Side chains at the interface of a minibinder and a PrcB domain protein

The starting design is a 67-residue minibinder that lays two helices against strands and loops of its target, a PrcB C-terminal domain-containing protein from a Poribacteria bacterium. Every structure and outcome here is computed, and none has been measured in a laboratory.

Target sequence: MTARVLPLTALLITTLATACSCPSLTAMALRNGAYRIDEDIIALTEGEYRHRYMEDSAAERVVTLTDIIEKGDLDGRDGDDAAVILIDEPGGSGTFYHLAVLMRRDDVYENVATEFLGDRILVQSVVIDDMTHGITVHALVRNEGDAMAVPPEVQVVMRYMVVGNSISPMQQSVPTPIGSSR

Starting binder sequence: MTREEIRARLDELFFEVFQKEQEAFRALQAAKREGAPGGIIERLAGEVDYYHDLRFAVNDAIIEVDQ

The two are predicted to dock like this:
Amino acid sequence: MTARVLPLTALLITTLATACSCPSLTAMALRNGAYRIDEDIIALTEGEYRHRYMEDSAAERVVTLTDIIEKGDLDGRDGDDAAVILIDEPGGSGTFYHLAVLMRRDDVYENVATEFLGDRILVQSVVIDDMTHGITVHALVRNEGDAMAVPPEVQVVMRYMVVGNSISPMQQSVPTPIGSSR
Amino acid sequence: MTREEIRARLDELFFEVFQKEQEAFRALQAAKREGAPGGIIERLAGEVDYYHDLRFAVNDAIIEVDQ
Repeated sequence: MTARVLPLTALLITTLATACSCPSLTAMALRNGAYRIDEDIIALTEGEYRHRYMEDSAAERVVTLTDIIEKGDLDGRDGDDAAVILIDEPGGSGTFYHLAVLMRRDDVYENVATEFLGDRILVQSVVIDDMTHGITVHALVRNEGDAMAVPPEVQVVMRYMVVGNSISPMQQSVPTPIGSSR
Repeated sequence: MTREEIRARLDELFFEVFQKEQEAFRALQAAKREGAPGGIIERLAGEVDYYHDLRFAVNDAIIEVDQ
């Protein structure tokens, strides 16, 4: 009986070593994209915009692209549009979540609309429906009247469509909260 | 009519067409589940496509107004 000394593990190691974490071209474009938030145009660098208001102040605005990036067809013409979540921290007590939509124009992504979702919410997911081309956002929010220290625990489903160069809300179904608060 | 009024009317039309598209889609899905004849399936699929195309033609008009 010949010894089974062939080391099969060496082939597996070389295969794993070639699987480097190269960022996708889409992710790179979105992380370095320009986004309209209200009347401002915010250009991200590596997923972040940072601006100090005054040289002698610690106050600064930070805008961050989150890991929530959903690709799909938003205008019924072909895939590769995107819906993303931005966090805008303007230096006060606010943490403002926005839904931003980008249309693929040739080889460039263009932010065509940005919609405010809420302050200090928790966005769980964004999904683009392939048939309706609508956007569904699952998030946790606070009850009306909750104190600022109360974590967001109320599950909501927010539905939107891109109409022209705008994000339009659809009628929404809100799941009944489990363990409701006052 | 102002530009804002035209935009609002086009929004209403966009969502009205979307409602008809969804009605046609639900009818198509029901017909498929019930094993309807191929002619019925083809007609209902054509209605879905018609309203889908119309919805995005309305969207093109909205884009013109938004410019």

On the binder's first helix, Phe14, Phe15 and Phe18 gather around the target's Met161, while Arg7 hydrogen bonds to target Ser166 and the Val163 backbone. The second helix follows the target loops around Gly76, Thr132 and Gly164. Each trial alters the working design, meaning the best one so far.

Binder Arg55, on the second helix, hydrogen bonds to the backbone of target Thr132. Would R55Y tighten or loosen the grip on the target? Loosen it greatly, the prediction says, and no reliable pose emerges. Tyrosine probably cannot reproduce the bond made by arginine's long, flexible side chain.

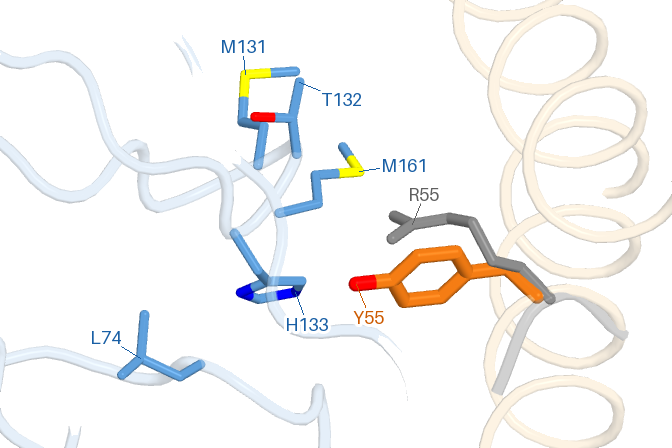
R55Y is overlaid on the earlier pose near target Thr132 and His133, with the old side chain gray, the new one orange and target residues blue. In every panel, a dashed line is a polar contact in that particular model; the text counts only contacts that most of the models share.

Binder Phe56 rests against target Asp75, Gly76 and His133. Binder Asn59 bonds to the backbone of target Gly164, which binder Ile63 also touches. Should F56R with N59V and I63W be considered a gain-of-binding variant? No, it loses much of its predicted binding and cannot be placed with confidence. Valine has no side-chain group for the backbone bond, though any of the changes could be responsible.

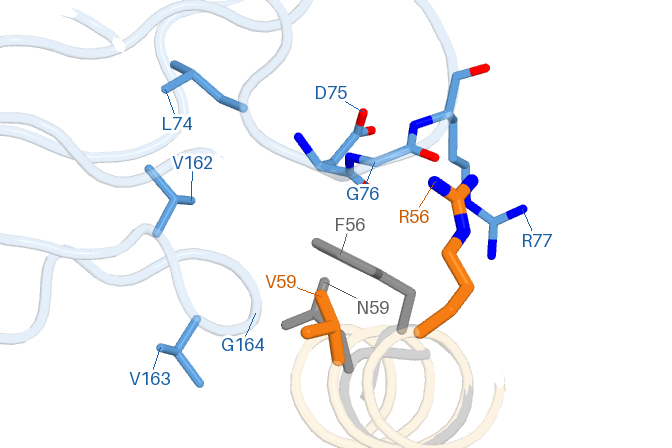
F56R and N59V are overlaid on the earlier pose near target Gly76, Arg77 and Gly164.

Binder Phe14 covers target Met161 and Val163, and binder Glu21 grazes target Met131. Would F14V and E21Y, together with F56Y and N59F at the loop contacts just described, disrupt binding? Yes, predicted binding is severely disrupted, leaving the pose uncertain. Valine may cover too little of the strand, and phenylalanine cannot replace asparagine's hydrogen bond, but neither effect is isolated.

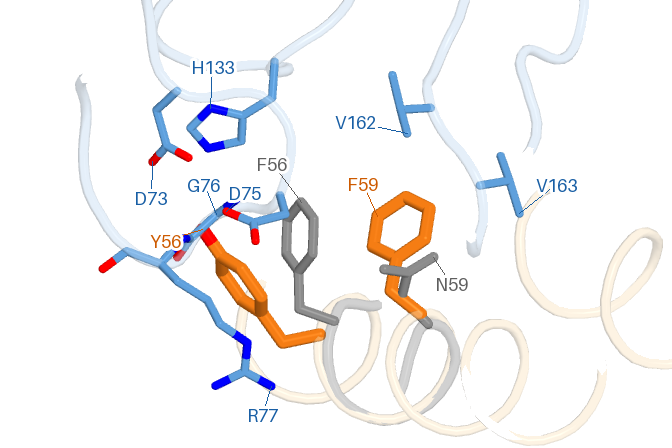
F56Y and N59F are overlaid on the earlier pose near target Asp75, His133 and Val163.

Binder Phe18 lies against target Thr132, Met161 and Met170, while binder His52 and Arg55 bond to target His133 and Thr132, respectively. Is the variant with F18Y, H52L and R55Q a weaker or stronger partner? Much weaker, it appears from the model, which finds no dependable arrangement. Disturbing neighboring hydrogen bonds while adding a hydroxyl beside the methionines is a plausible cause.

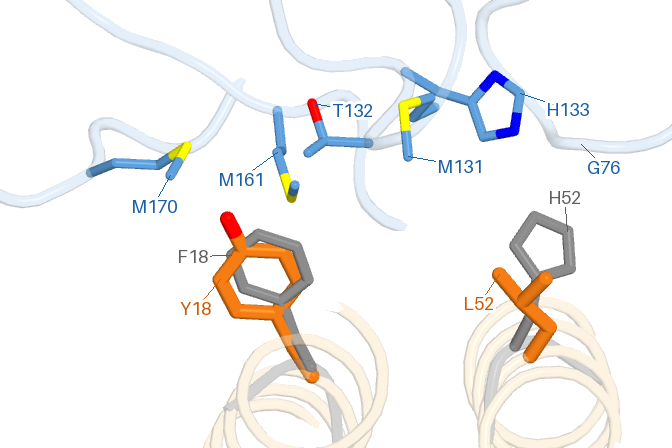
F18Y and H52L are overlaid on the earlier pose near target Thr132, His133 and Met161.

Binder Arg9 has no lasting target contact. Binder Phe25 touches target Met131, binder His52 bonds to target His133, and binder Asp60 forms a salt bridge with target Arg77. Does binding survive R9E, F25Y, H52K and D60N intact? No, it is predicted to weaken. Tyr25 still touches target Met131, Lys52 bonds to that residue's backbone, and Asn60 hydrogen bonds to target Arg77. Losing the charge pair might matter, but these contacts do not single out a cause.

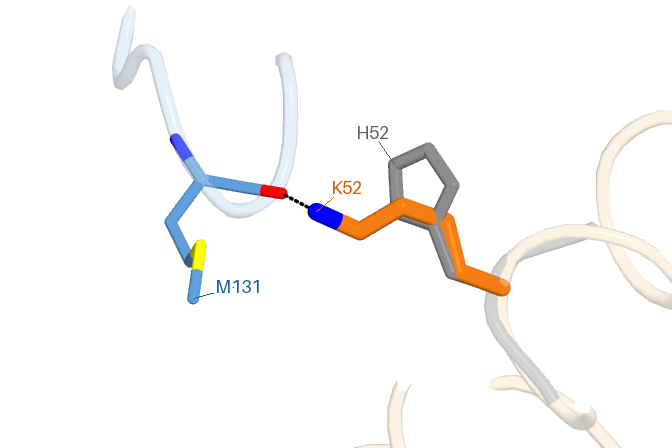
H52K is shown beside target Met131, with the old binder laid onto the new pose.

Binder Gln22 only brushes target Thr132, whose backbone holds binder Arg55, and binder Phe56 spans target Asp75, Gly76 and His133. Is the variant with Q22N, R55Y and F56H a downgrade from the working design? Yes, a large predicted downgrade, with no trustworthy pose. R55Y was damaging alone and could be enough to explain this.

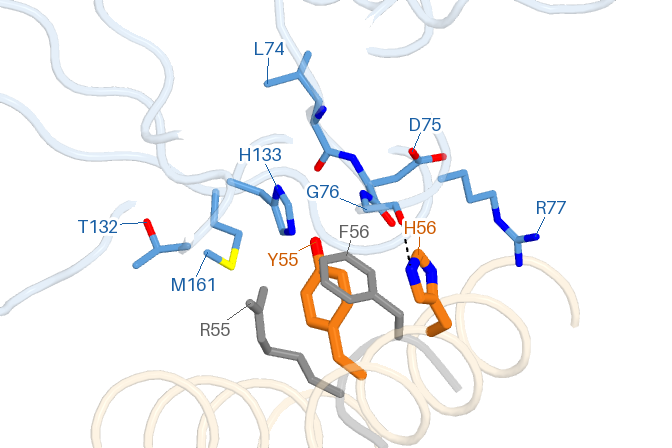
F56H and R55Y are shown near target Gly76, Thr132 and His133.

Binder Phe18 and Arg55 both meet target Thr132, and binder Ile63 leans on target Gly164. Would F18L, R55Y and I63T tighten or loosen the grip? Loosen it sharply, by prediction, and the binder's placement is unresolved. Because R55Y is present again, the result says little about the other changes.

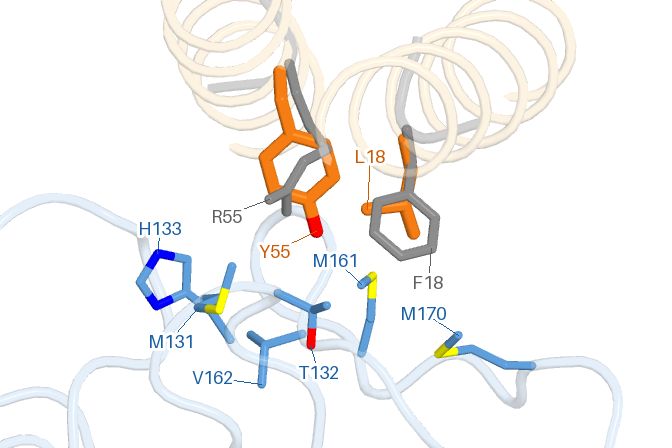
R55Y and F18L are overlaid on the earlier pose near target Thr132, Met161 and Met170.

Binder Phe15 sits on the target's strand residues Met161, Val163 and Ser168. Should F15W be considered a gain-of-binding variant? Yes, it gains predicted binding and becomes the working design. Trp15 keeps target Met161 and Val163 and trades Ser168 for Met170 and Gln171, so its larger ring probably covers this surface more fully. Elsewhere, binder His52 gains a bond to the target's Met131 backbone and binder Asp66 settles against target Asn165, while binder Arg7 loses its bond to target Ser166.

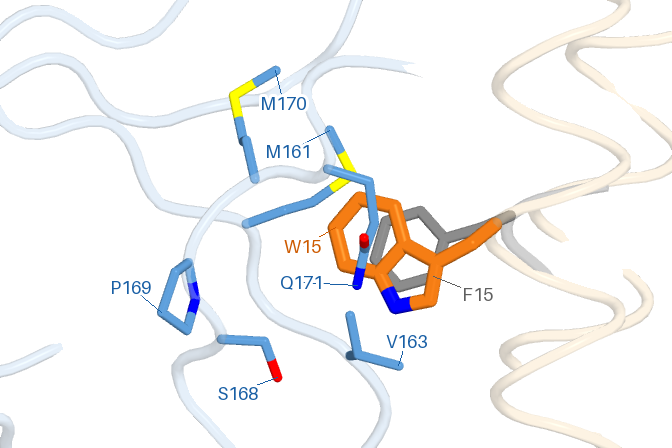
F15W is shown among target Met161, Val163, Met170 and Gln171.

Binder Trp15 now reaches from target Met161 and Val163 to Met170 and Gln171. Would W15S disrupt binding? Yes, predicted binding falls steeply. Ser15 makes no persistent contact, and binder His52 loses its bond to the target's Met131 backbone. Serine is probably too small and polar to cover this patch.

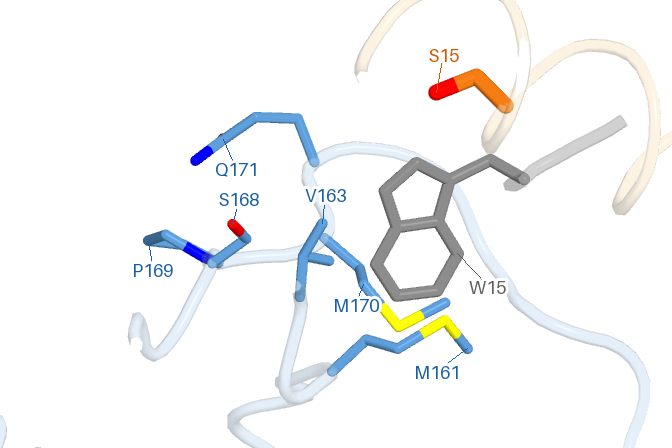
W15S is shown among target Met161, Val163, Met170 and Gln171.

Binder Asn59 hydrogen bonds to the backbone of target Gly164. Is the N59G variant a weaker or stronger partner? Far weaker, according to the model, with no convincing bound structure. Glycine removes the bonding amide and also tends to destabilize helices, so both effects may contribute.

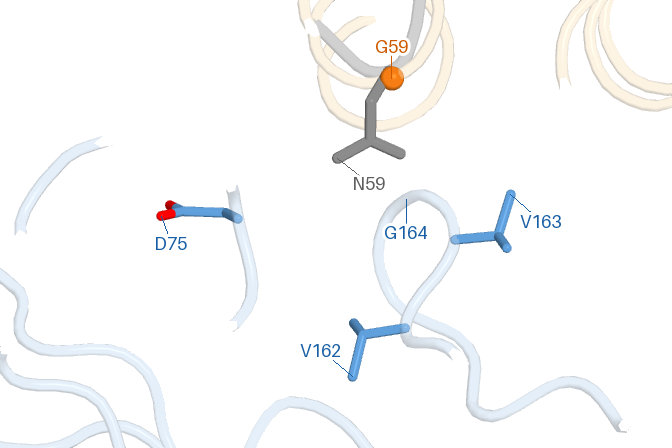
N59G is overlaid on the earlier pose near target Val162, Val163 and Gly164.

Binder Phe14 covers target Met161 and Val163, binder Asp60 pairs with target Arg77, and binder Asp66 bonds to the backbone of target Asn165. Does binding survive F14L, D60E and D66E intact? No, it weakens greatly in the prediction, and the pose is uncertain. Each change keeps its residue's charge or nonpolar character, suggesting that shape or reach matters at one or more of these positions.

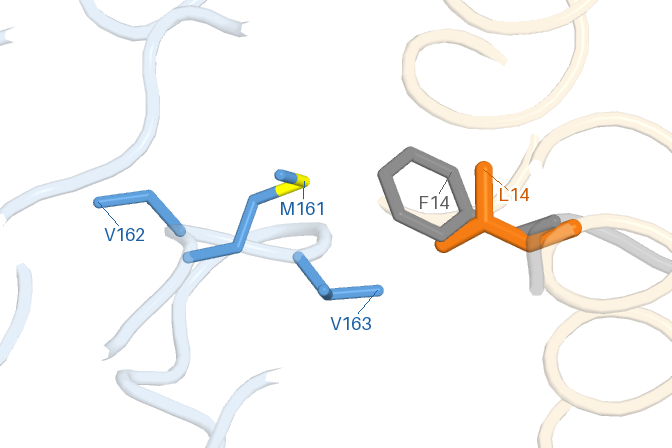
F14L is overlaid on the earlier pose near target Met161, Val162 and Val163.

Binder Gln19 and Phe25 touch target Val174 and Met131, respectively. Binder Arg55 holds the target's Thr132 backbone, and binder Phe56 lies on target Asp75, Gly76 and His133. Is the variant with Q19I, F25E, R55E and F56Q a downgrade? Yes, a large one by prediction. Ile19 meets target Ser173, Glu25 stays on target Met131, and Gln56 bonds to the target's Gly76 backbone and touches its Arg77. Glu55, however, merely grazes target Met161, and binder His52 loses its bonds to target Met131 and His133. Letting go of this stretch is a likely cause, since glutamate cannot donate hydrogen bonds as arginine does.

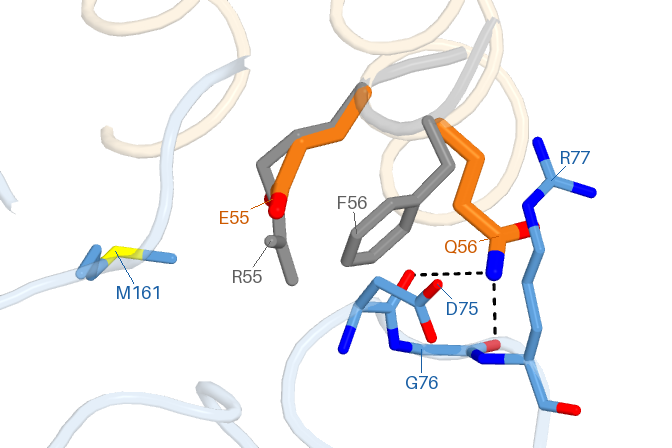
F56Q and R55E are shown near target Gly76, Arg77 and Met161, with the old binder laid onto the new pose.

Binder Trp15 covers the target's Met161 patch, while binder Gln19, Phe25 and Asp60 meet target Val174, Met131 and Arg77, respectively. Would W15F, Q19R, F25Y and D60N tighten or loosen the grip? Loosen it a great deal, the model suggests. Phe15 touches only target Val163 and Ser168, and Arg19 finds no stable partner. Tyr25 remains on target Met131, and Asn60 hydrogen bonds to target Arg77. Undoing the tryptophan gain probably explains part of the loss.

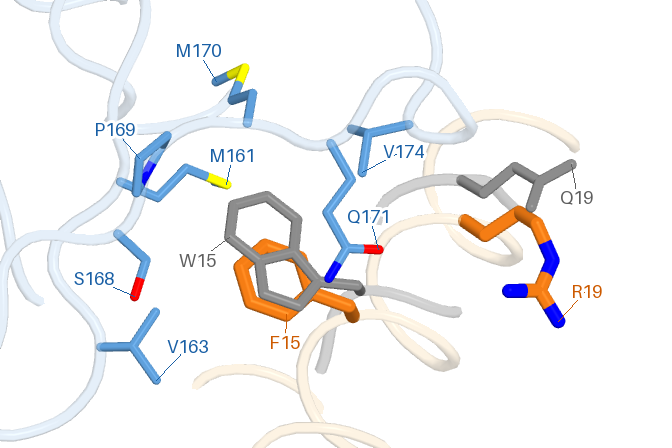
W15F and Q19R are shown near target Val163, Ser168, Met170 and Val174.

Binder Asp11 scarcely reaches target Val163, binder His52 bonds to target Met131 and His133, and binder Ile63 rests on target Gly164. Should D11F with H52K and I63T be considered a gain-of-binding variant? Yes, predicted binding improves, and all three changes join Trp15 in the working design. Phe11 lies on target Val163 and Ser168, Lys52 keeps only the bond to the target's Met131 backbone, and Thr63 skims target Gly164 and Asn165. Binder Arg7 regains target Ser166, while binder Trp15 leaves target Val163. Replacing a charge with a ring beside a nonpolar strand residue is a plausible source of the gain, although D11F is not tested alone.

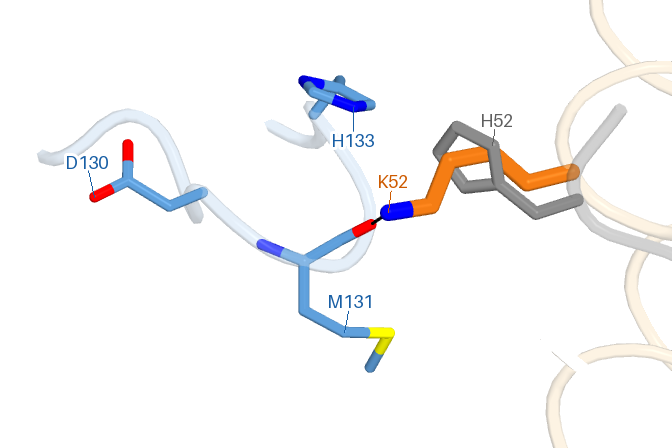
H52K is shown near target Asp130, Met131 and His133.

Binder Phe25 touches target Met131, and binder Leu28 has no regular contact. Binder Phe56 covers target Asp75, Gly76 and His133, and binder Asp60 pairs with target Arg77. Would F25D, L28Y, F56L and D60G disrupt binding? No, they enhance predicted binding, and all are kept. Leu56 touches only target Gly76, while Asp25, Tyr28 and Gly60 make no sustained contact. Binder Lys52 gains a hydrogen bond to target His133, perhaps because the smaller leucine leaves room. With mostly lost contacts, the gain is not well explained.

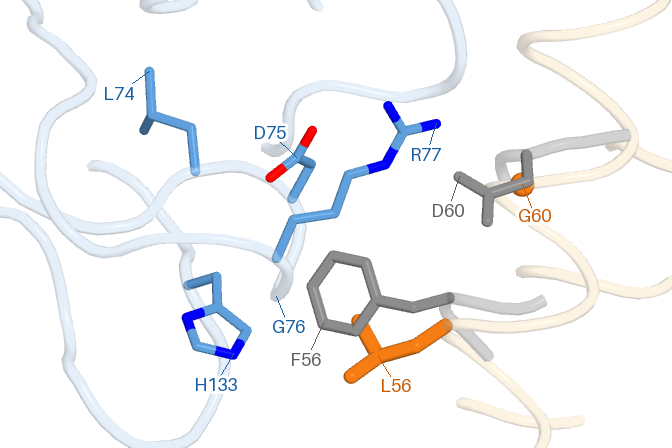
F56L and D60G are shown near target Asp75, Gly76, Arg77 and His133.

This working design is the best overall, carrying D11F, F15W, F25D, L28Y, H52K, F56L, D60G and I63T. Its predicted binding is far better than that of the start, and its interface is modelled with confidence.

Final binder sequence: MTREEIRARLFELFWEVFQKEQEADRAYQAAKREGAPGGIIERLAGEVDYYKDLRLAVNGAITEVDQ

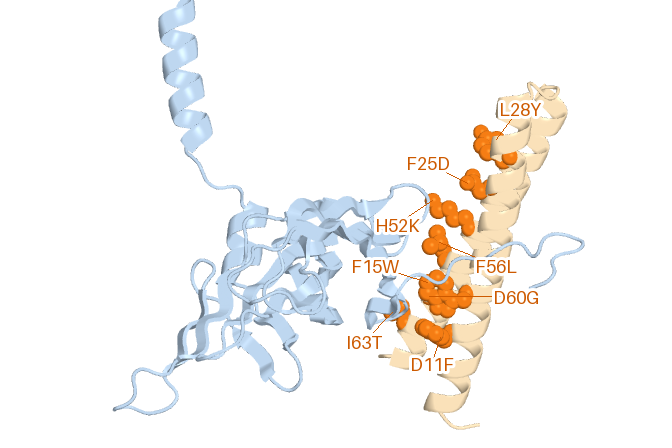
The whole final complex is shown with the target pale blue, the binder pale orange and the side chains that differ from the start as orange spheres.

The predictions favor a binder that covers the target's Met161, Val163 and Met170 surface with aromatic rings, here Phe11, Phe14, Trp15 and Phe18, with Ile62 adding nonpolar contact from the second helix. The evidence is clearest at binder position 15, where tryptophan outperforms both phenylalanine and serine. They also favor hydrogen bonds to the target's backbone, above all from binder Arg55 to target Thr132 and from binder Asn59 to target Val162 and Gly164. Binder Arg7, Lys52 and Asp66 make further backbone bonds, though their separate value is untested.

The predictions argue against a small polar residue at binder position 15, tyrosine at 55 and glycine at 59. Every other replacement of Arg55 or Asn59, and every replacement of Phe14 or Phe18, also fares poorly, but only in combinations. At binder position 56, the favored designs carry nonpolar phenylalanine or leucine. Neither a ring at binder position 25 nor the salt bridge to target Arg77 appears necessary in the final design.